Mutating a minibinder against a ketosteroid isomerase homolog

The target was a ketosteroid isomerase homolog from Alphaproteobacteria.

Target sequence: MSDIAELEAAENARCNALMNNDVDGLAAMLADDLAHVHLNGNVDGKDAYLAGVRDRFRFLSVRRDNLQIRVIGDTAVMIGDLIQQTRTLETNTDFDIKAVTTQVWARQNGKWTLNTCHNALPA

Starting binder sequence: SEIERAARAILDELLEEARAIAGTGRVSAERLYRLAADARAERSGDPEEREVMDVVEDMIDYRLSPV

The predicted pose of the binder on its target:
Amino acid sequence: MSDIAELEAAENARCNALMNNDVDGLAAMLADDLAHVHLNGNVDGKDAYLAGVRDRFRFLSVRRDNLQIRVIGDTAVMIGDLIQQTRTLETNTDFDIKAVTTQVWARQNGKWTLNTCHNALPA
Amino acid sequence: SEIERAARAILDELLEEARAIAGTGRVSAERLYRLAADARAERSGDPEEREVMDVVEDMIDYRLSPV
């Protein structure tokens, strides 16, 4: 399987873990030093991000479109559209979210893990 | 507080304006952020209104932090 195909499969697995609320599976896909940059510019580390997925939100639909993937050795940059629908549990409010999302993946011991995820509002 | 009540009134209006279907539709995050930016710009000349908009944005962030 090519690096591109592996990275596409890894991102698909990440999206499925979110939609299935599989917090342990998701944690296994994330670097311990993850930086997740939210649409408002706030940055979560791995534990804070996973706490939100576990306790505050449900991911009703998560899709990536138009992904461009650049592999540089054991590092990959993935950029494209993020289209998702989420539920904020405390307020019972459903959101449609569209973003341009850039991700940096790192391969360690033959496994791609997500190191950085940066979300931006589309132009 | 008075600021929190004012912020909540603005937030409720922005949430409704950002819904796909009035009263029941999903809220567009992109539209909500753009509406909030417009609302802040309209109020930028008054320090008290800017403070209200800071609270509105905190309330939005609370709801959208999964992205």

All structures and changes in binding described here were computed, not measured.

1. L15→Y produced weaker predicted binding. In the binder's first helix, L15 had rested against target F95, whereas tyrosine hardly reached that ring and was probably a poorer fit. Binder T24 gained a hydrogen bond to target D96, and binder Y62 lost its bond to target E90. The starting design remained the parent sequence.

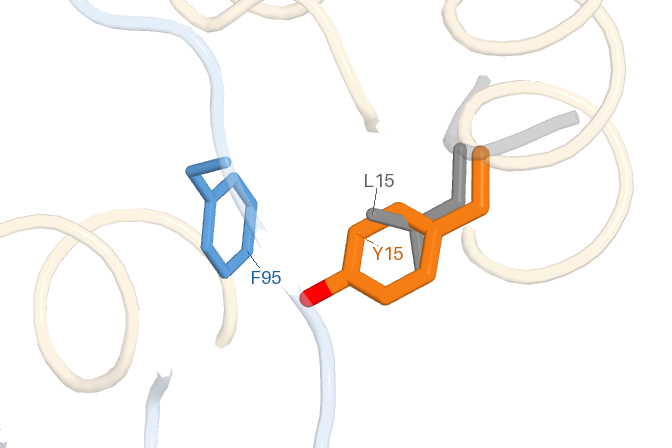
L15→Y near target F95, with the old side chain in gray, the new one in orange and target residues in blue. Only one of the repeated predictions is pictured each time, with dashes for its possible hydrogen bonds; the text counts only contacts that most of the models share.

2. For P66→S, the predicted change in binding was an increase. In the binder's C-terminal tail, proline had leaned on target F57. Serine kept that contact, reached target F59 and T86, and hydrogen-bonded to T86 and, through its backbone, to target Q84. A small hydroxyl side chain on a freer backbone seemed to suit this partly aromatic, partly polar site. S66 entered the parent sequence.

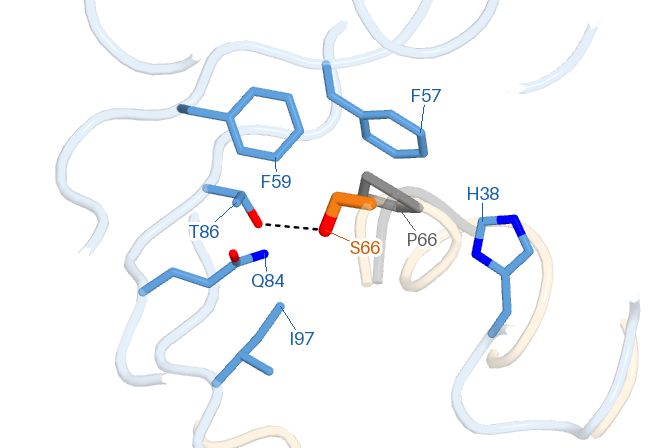
P66→S among target F57, F59, Q84 and T86.

3. With Y33→R + Y62→D applied, predicted binding stayed about flat. In the second helix, R33 kept tyrosine's contact with target L121 but not L39. In the third, D62 traded packing against target R56 and E90 for a salt bridge to R56, while lying near the negative E90. Attraction and repulsion may have offset each other. Neither mutation was kept.

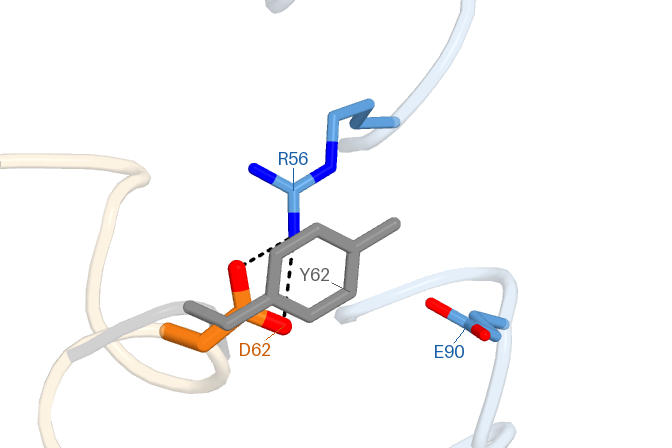
Y62→D with target R56 and E90.

4. After R63→K + S65→A, computed affinity roughly held. At the end of the third helix, K63 retained the backbone bond to target T88 and the contact with target F95, and hydrogen-bonded to target T91. In the tail, alanine reproduced serine's backbone bond to target H38 and contact with F57, suggesting that the hydroxyl was dispensable. The parent sequence stood.

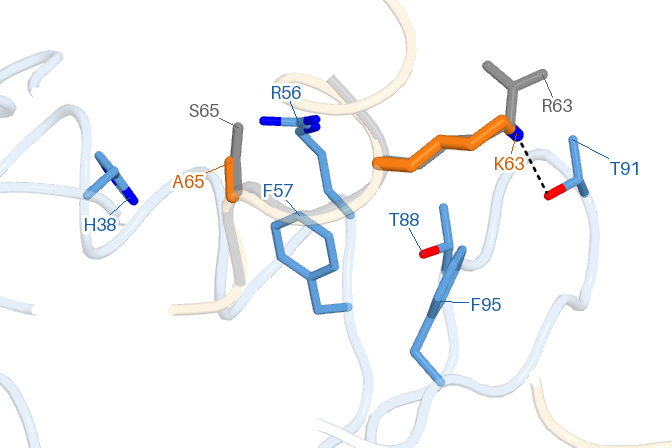
R63→K + S65→A with target H38, F57, T88, T91 and F95.

5. Here L64→M + V67→L lowered predicted binding sharply. M64, in the third helix, touched target F95 but no longer I97. At the binder's terminus, L67 gave up valine's contacts with target Q84 and N119 and its main-chain bond to target L39. Binder S66 also lost its bond to target Q84. The longer side chains may have unseated the tail, and both were dropped.

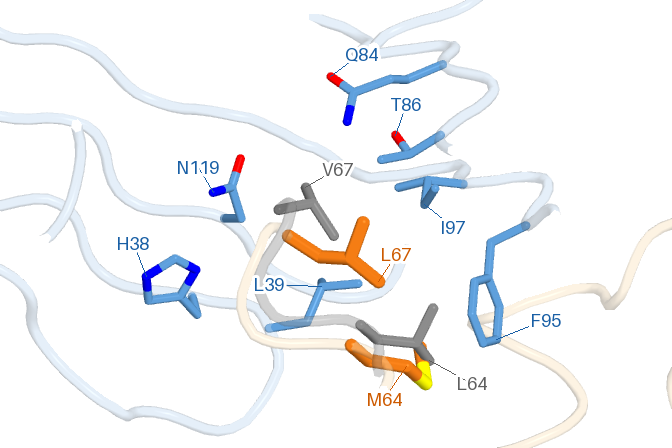
L64→M + V67→L with target L39, Q84, F95, I97 and N119.

6. The V27→L + R63→M variant was predicted to be far less able to bind. L27, in the loop after the first helix, kept the backbone pairing with target D94 and D96 and added contact with T93. M63 stopped packing against target T88, while binder L15 left target F95 and binder Y62 lost its bond to target E90. These modest changes did not readily explain so large a fall. The pair was discarded.

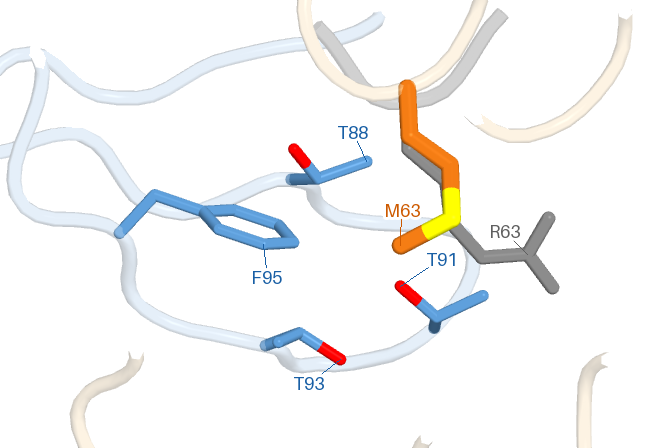
R63→M with target T88, T91, T93 and F95.

7. V27→P + V67→L gave much weaker modelled binding. Proline has no amide hydrogen, which probably explained why P27 lost the main-chain bond to target D94. This time L67 kept valine's contacts and added target L82, but binder L64 came away from target I97, binder S65 from target F57, and binder S66 from target Q84. Either mutation could have been responsible, and neither went forward.

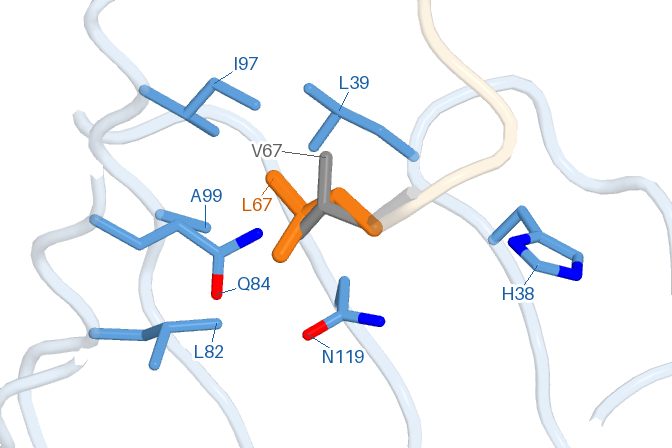
V67→L among target L39, L82, Q84, I97 and N119.

8. The computed effect of T24→A + V67→N was a decrease in binding. Loop position 24 had no persistent target contact with either side chain. N67 made backbone bonds to target H38 and N119 but packed only against I97, losing valine's hold on target L39. A polar amide seemed ill suited to that largely greasy site, although it was not tested alone. The parent sequence was unchanged.

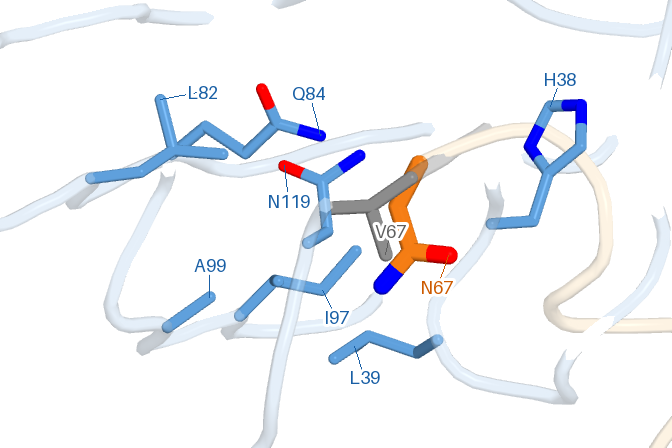
V67→N with target H38, L39, I97 and N119.

9. When L15→K + R63→Q was applied, predicted binding went up. K15 exchanged leucine's contact with target F95 for packing and a hydrogen bond at target T93, which binder V27 now touched too. Q63 preserved arginine's contacts with target T88, T91 and F95. The gains around T93 may have outweighed the bonds lost from binder Y62 to target E90 and binder V67 to target L39. Both mutations joined the parent sequence.

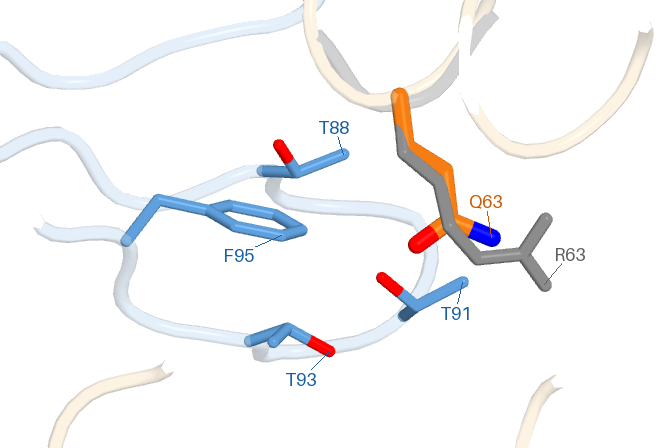
R63→Q with target T88, T91, T93 and F95.

10. Following R19→I + Y62→D, modelled affinity was about the same. R19, in the first helix, had only grazed target T93, so isolated contact there was a small thing for isoleucine to lose. D62 again formed a salt bridge with target R56 while sitting close to target E90, whose like charge plausibly cancelled the benefit. Neither mutation was retained.

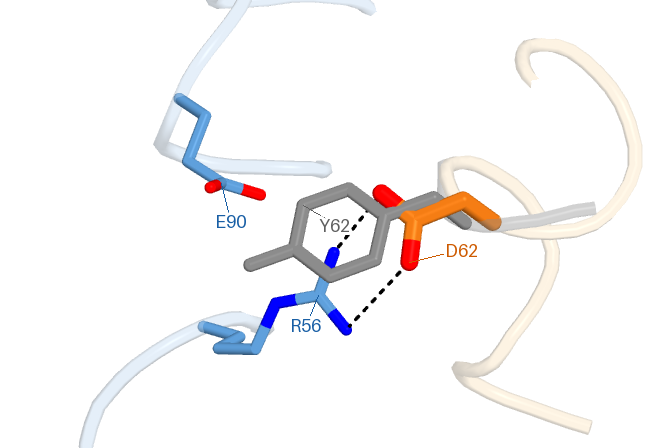
Y62→D beside target R56 and E90.

11. In this round L64→K greatly lowered predicted binding. Lysine still lay against target F95 and I97, but the binder shifted, with K15 losing target T93 and R26 losing target Q85. The likely cost was placing a charge against a hydrophobic patch. Leucine stayed.

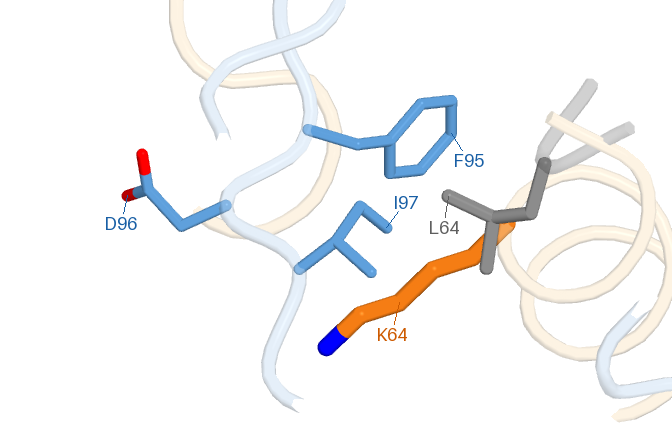
L64→K with target F95, D96 and I97.

12. The Q63→E + S65→A variant was predicted to bind better. E63 kept glutamine's contacts and added a hydrogen bond to target T91, whose hydroxyl is a natural partner for a carboxylate. A65 matched serine at target H38 and F57. The contacts pointed toward glutamate, but neither mutation was isolated, and K63 had also bonded to target T91 in round 4 without a gain. Both were carried forward.

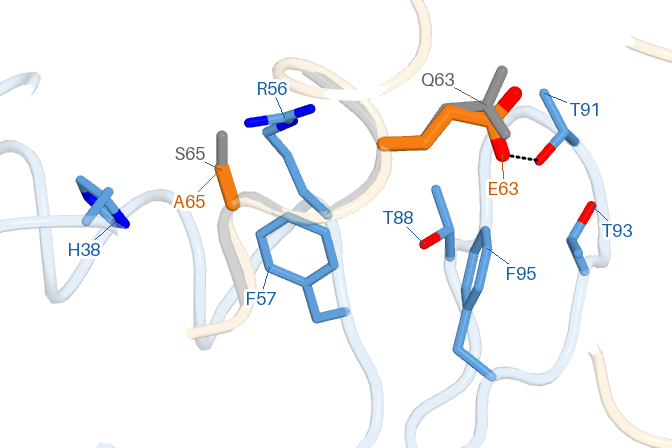
Q63→E + S65→A with target H38, F57, T88, T91 and F95.

13. V27→M + D61→Y produced far weaker predicted binding. M27 held the backbone pairing but lost target T93, as did binder K15, and binder T24 lost its bond to target D96. In the third helix, Y61 lay against target L39 and N40 without aspartate's hydrogen bond to N40. Added bulk at either position may have disrupted these polar contacts. The pair was set aside.

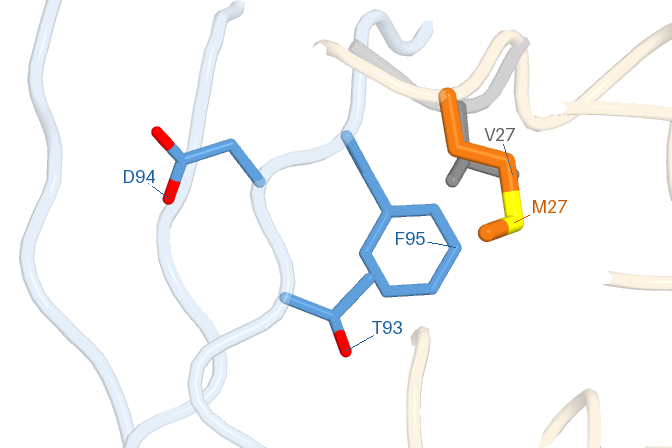
V27→M with target T93, D94 and F95.

14. For V67→I, the computed change in binding was negligible. Isoleucine kept target L39, I97 and N119, swapped Q84 for L82, and bonded through its backbone to target H36 and N119 instead of H38. Binder S66 lost its bond to target Q84. The site apparently tolerated another β-branched hydrophobe, but the parent sequence kept valine.

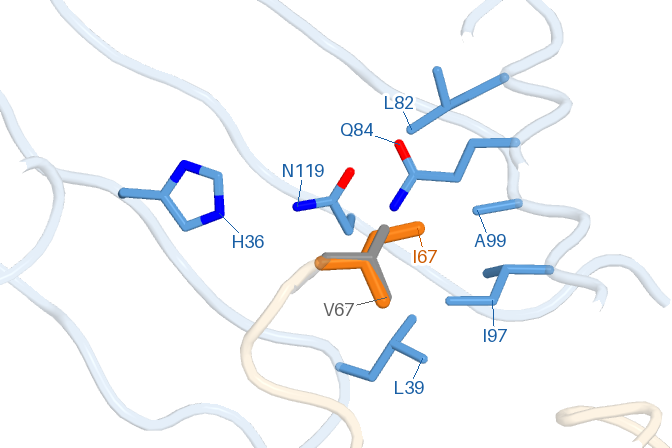
V67→I among target H36, L39, L82, I97 and N119.

15. With K15→E + A65→V in place, predicted binding went down steeply. E15 lost lysine's hold on target T93 and found no lasting partner. V65 pressed against target H38 but lacked alanine's backbone bond to it and the contact with target F57, while binder L64 left target I97. A branched side chain may have been too wide at position 65. Neither mutation was adopted.

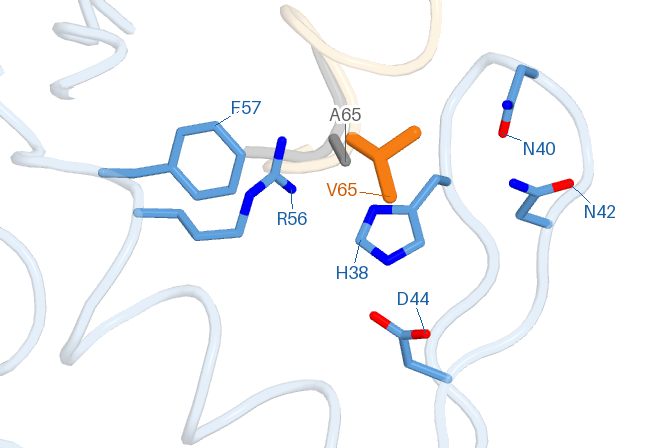
A65→V with target H38, N40, R56 and F57.

16. As a result of L32→Y + A65→V, computed affinity fell a long way. In the second helix, Y32 settled against target F95, which leucine had only brushed. V65 repeated its losses, and binder S66 lost its hydrogen bonds to target Q84 and T86. A similar fall with a different partner mutation made valine the likelier culprit, without proving it. The parent sequence stood.

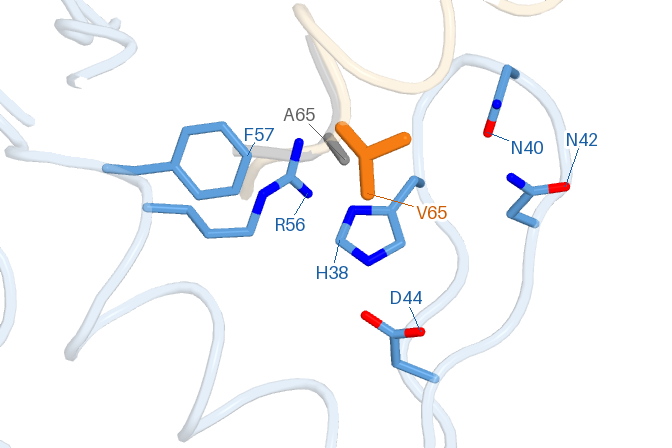
A65→V near target H38, N42, D44 and F57.

17. Here K15→R + L32→Y reduced predicted binding. Arginine touched target T93 without lysine's hydrogen bond. Y32 again met target F95, and binder L64 again lost target I97, so the new ring may have gained its contact at a neighbour's expense. Both mutations were dropped.

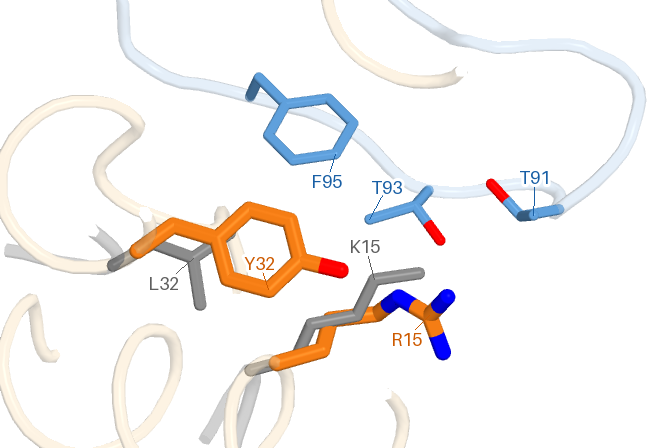
K15→R + L32→Y with target T91, T93 and F95.

18. The E63→V + A65→E variant was expected to bind much less well. E65 gained hydrogen bonds to target N40 and N42 and a salt bridge to R56. V63, however, lay on target F95 and I97 and abandoned T88 and T91, while binder K15 lost target T93 and binder T24 lost target D96. The new polar contacts apparently could not repay those losses, and the pair was rejected.

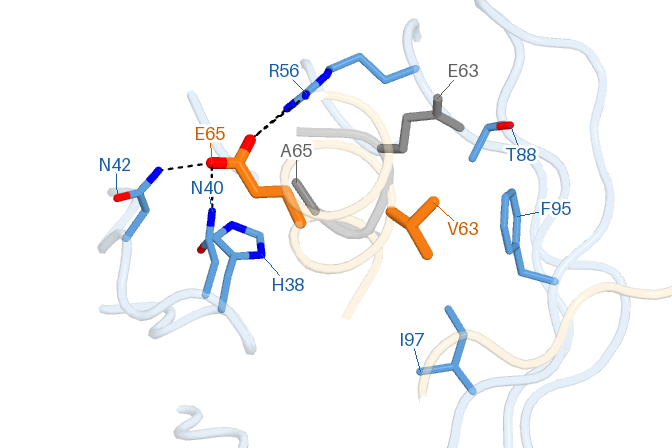
E63→V + A65→E with target N40, N42, R56, T88, F95 and I97.

19. R19→Y + S66→R gave much weaker computed binding. Y19 lost only a glancing contact with target T93. R66 left serine's site among target F57, F59, Q84 and T86, turning to target H38 and forming a salt bridge with D44. Arginine was probably too large for the original site. Neither mutation was kept.

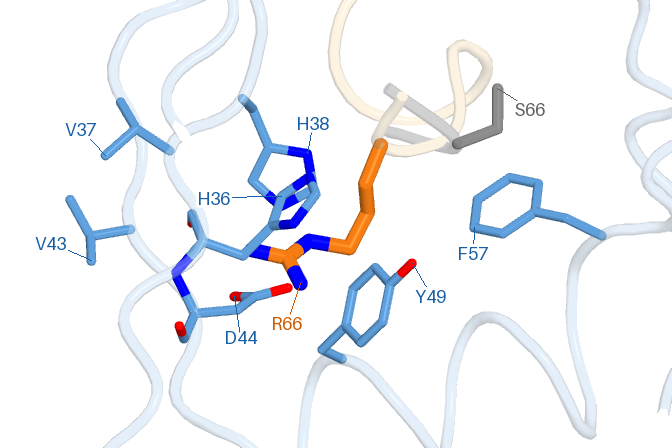
S66→R with target H38, D44 and F57.

The best design was the parent sequence from round 12, predicted with a confident interface to bind far better than the start. Its net mutations were L15→K + R63→E + S65→A + P66→S.

Final binder sequence: SEIERAARAILDELKEEARAIAGTGRVSAERLYRLAADARAERSGDPEEREVMDVVEDMIDYELASV

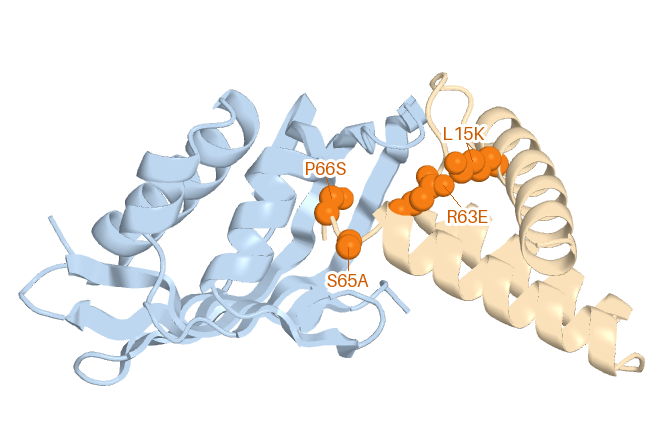
The whole final complex, with the target in pale blue, the binder in pale orange and side chains that differ from the start as orange spheres.

The predictions favored a binder that held this target through the loop after its first helix and through its C-terminal residues. Around the loop, binder V27 and A29 paired with the target backbone at D94 and D96, and binder R26 formed a salt bridge to target D96. Variants with leucine, methionine or proline at 27 all fared much worse, though each carried a second mutation. Nearby, binder position 15 did best as a lysine bonded to target T93.

At the C-terminal end, the favored binder had D61 bonded to target N40, Y62 against target R56, and E63 long enough to lie along target T88 and F95 while bonding to T91. It needed a hydrophobic residue at 64, here leucine, over target F95 and I97. The tail did best with compact side chains: alanine or serine at 65 beside target H38, serine at 66 bonded to target Q84 and T86, and valine or isoleucine at 67 against target L39 and I97.

The predictions argued most directly against lysine at binder position 64 and tyrosine at 15. Paired mutations also cast doubt on larger residues at 65 or 66 and on leucine or asparagine at 67. No variant with a new salt bridge to target R56 or D44 improved predicted binding, so preserving the close fit and backbone hydrogen bonds appeared to matter more than adding charge pairs.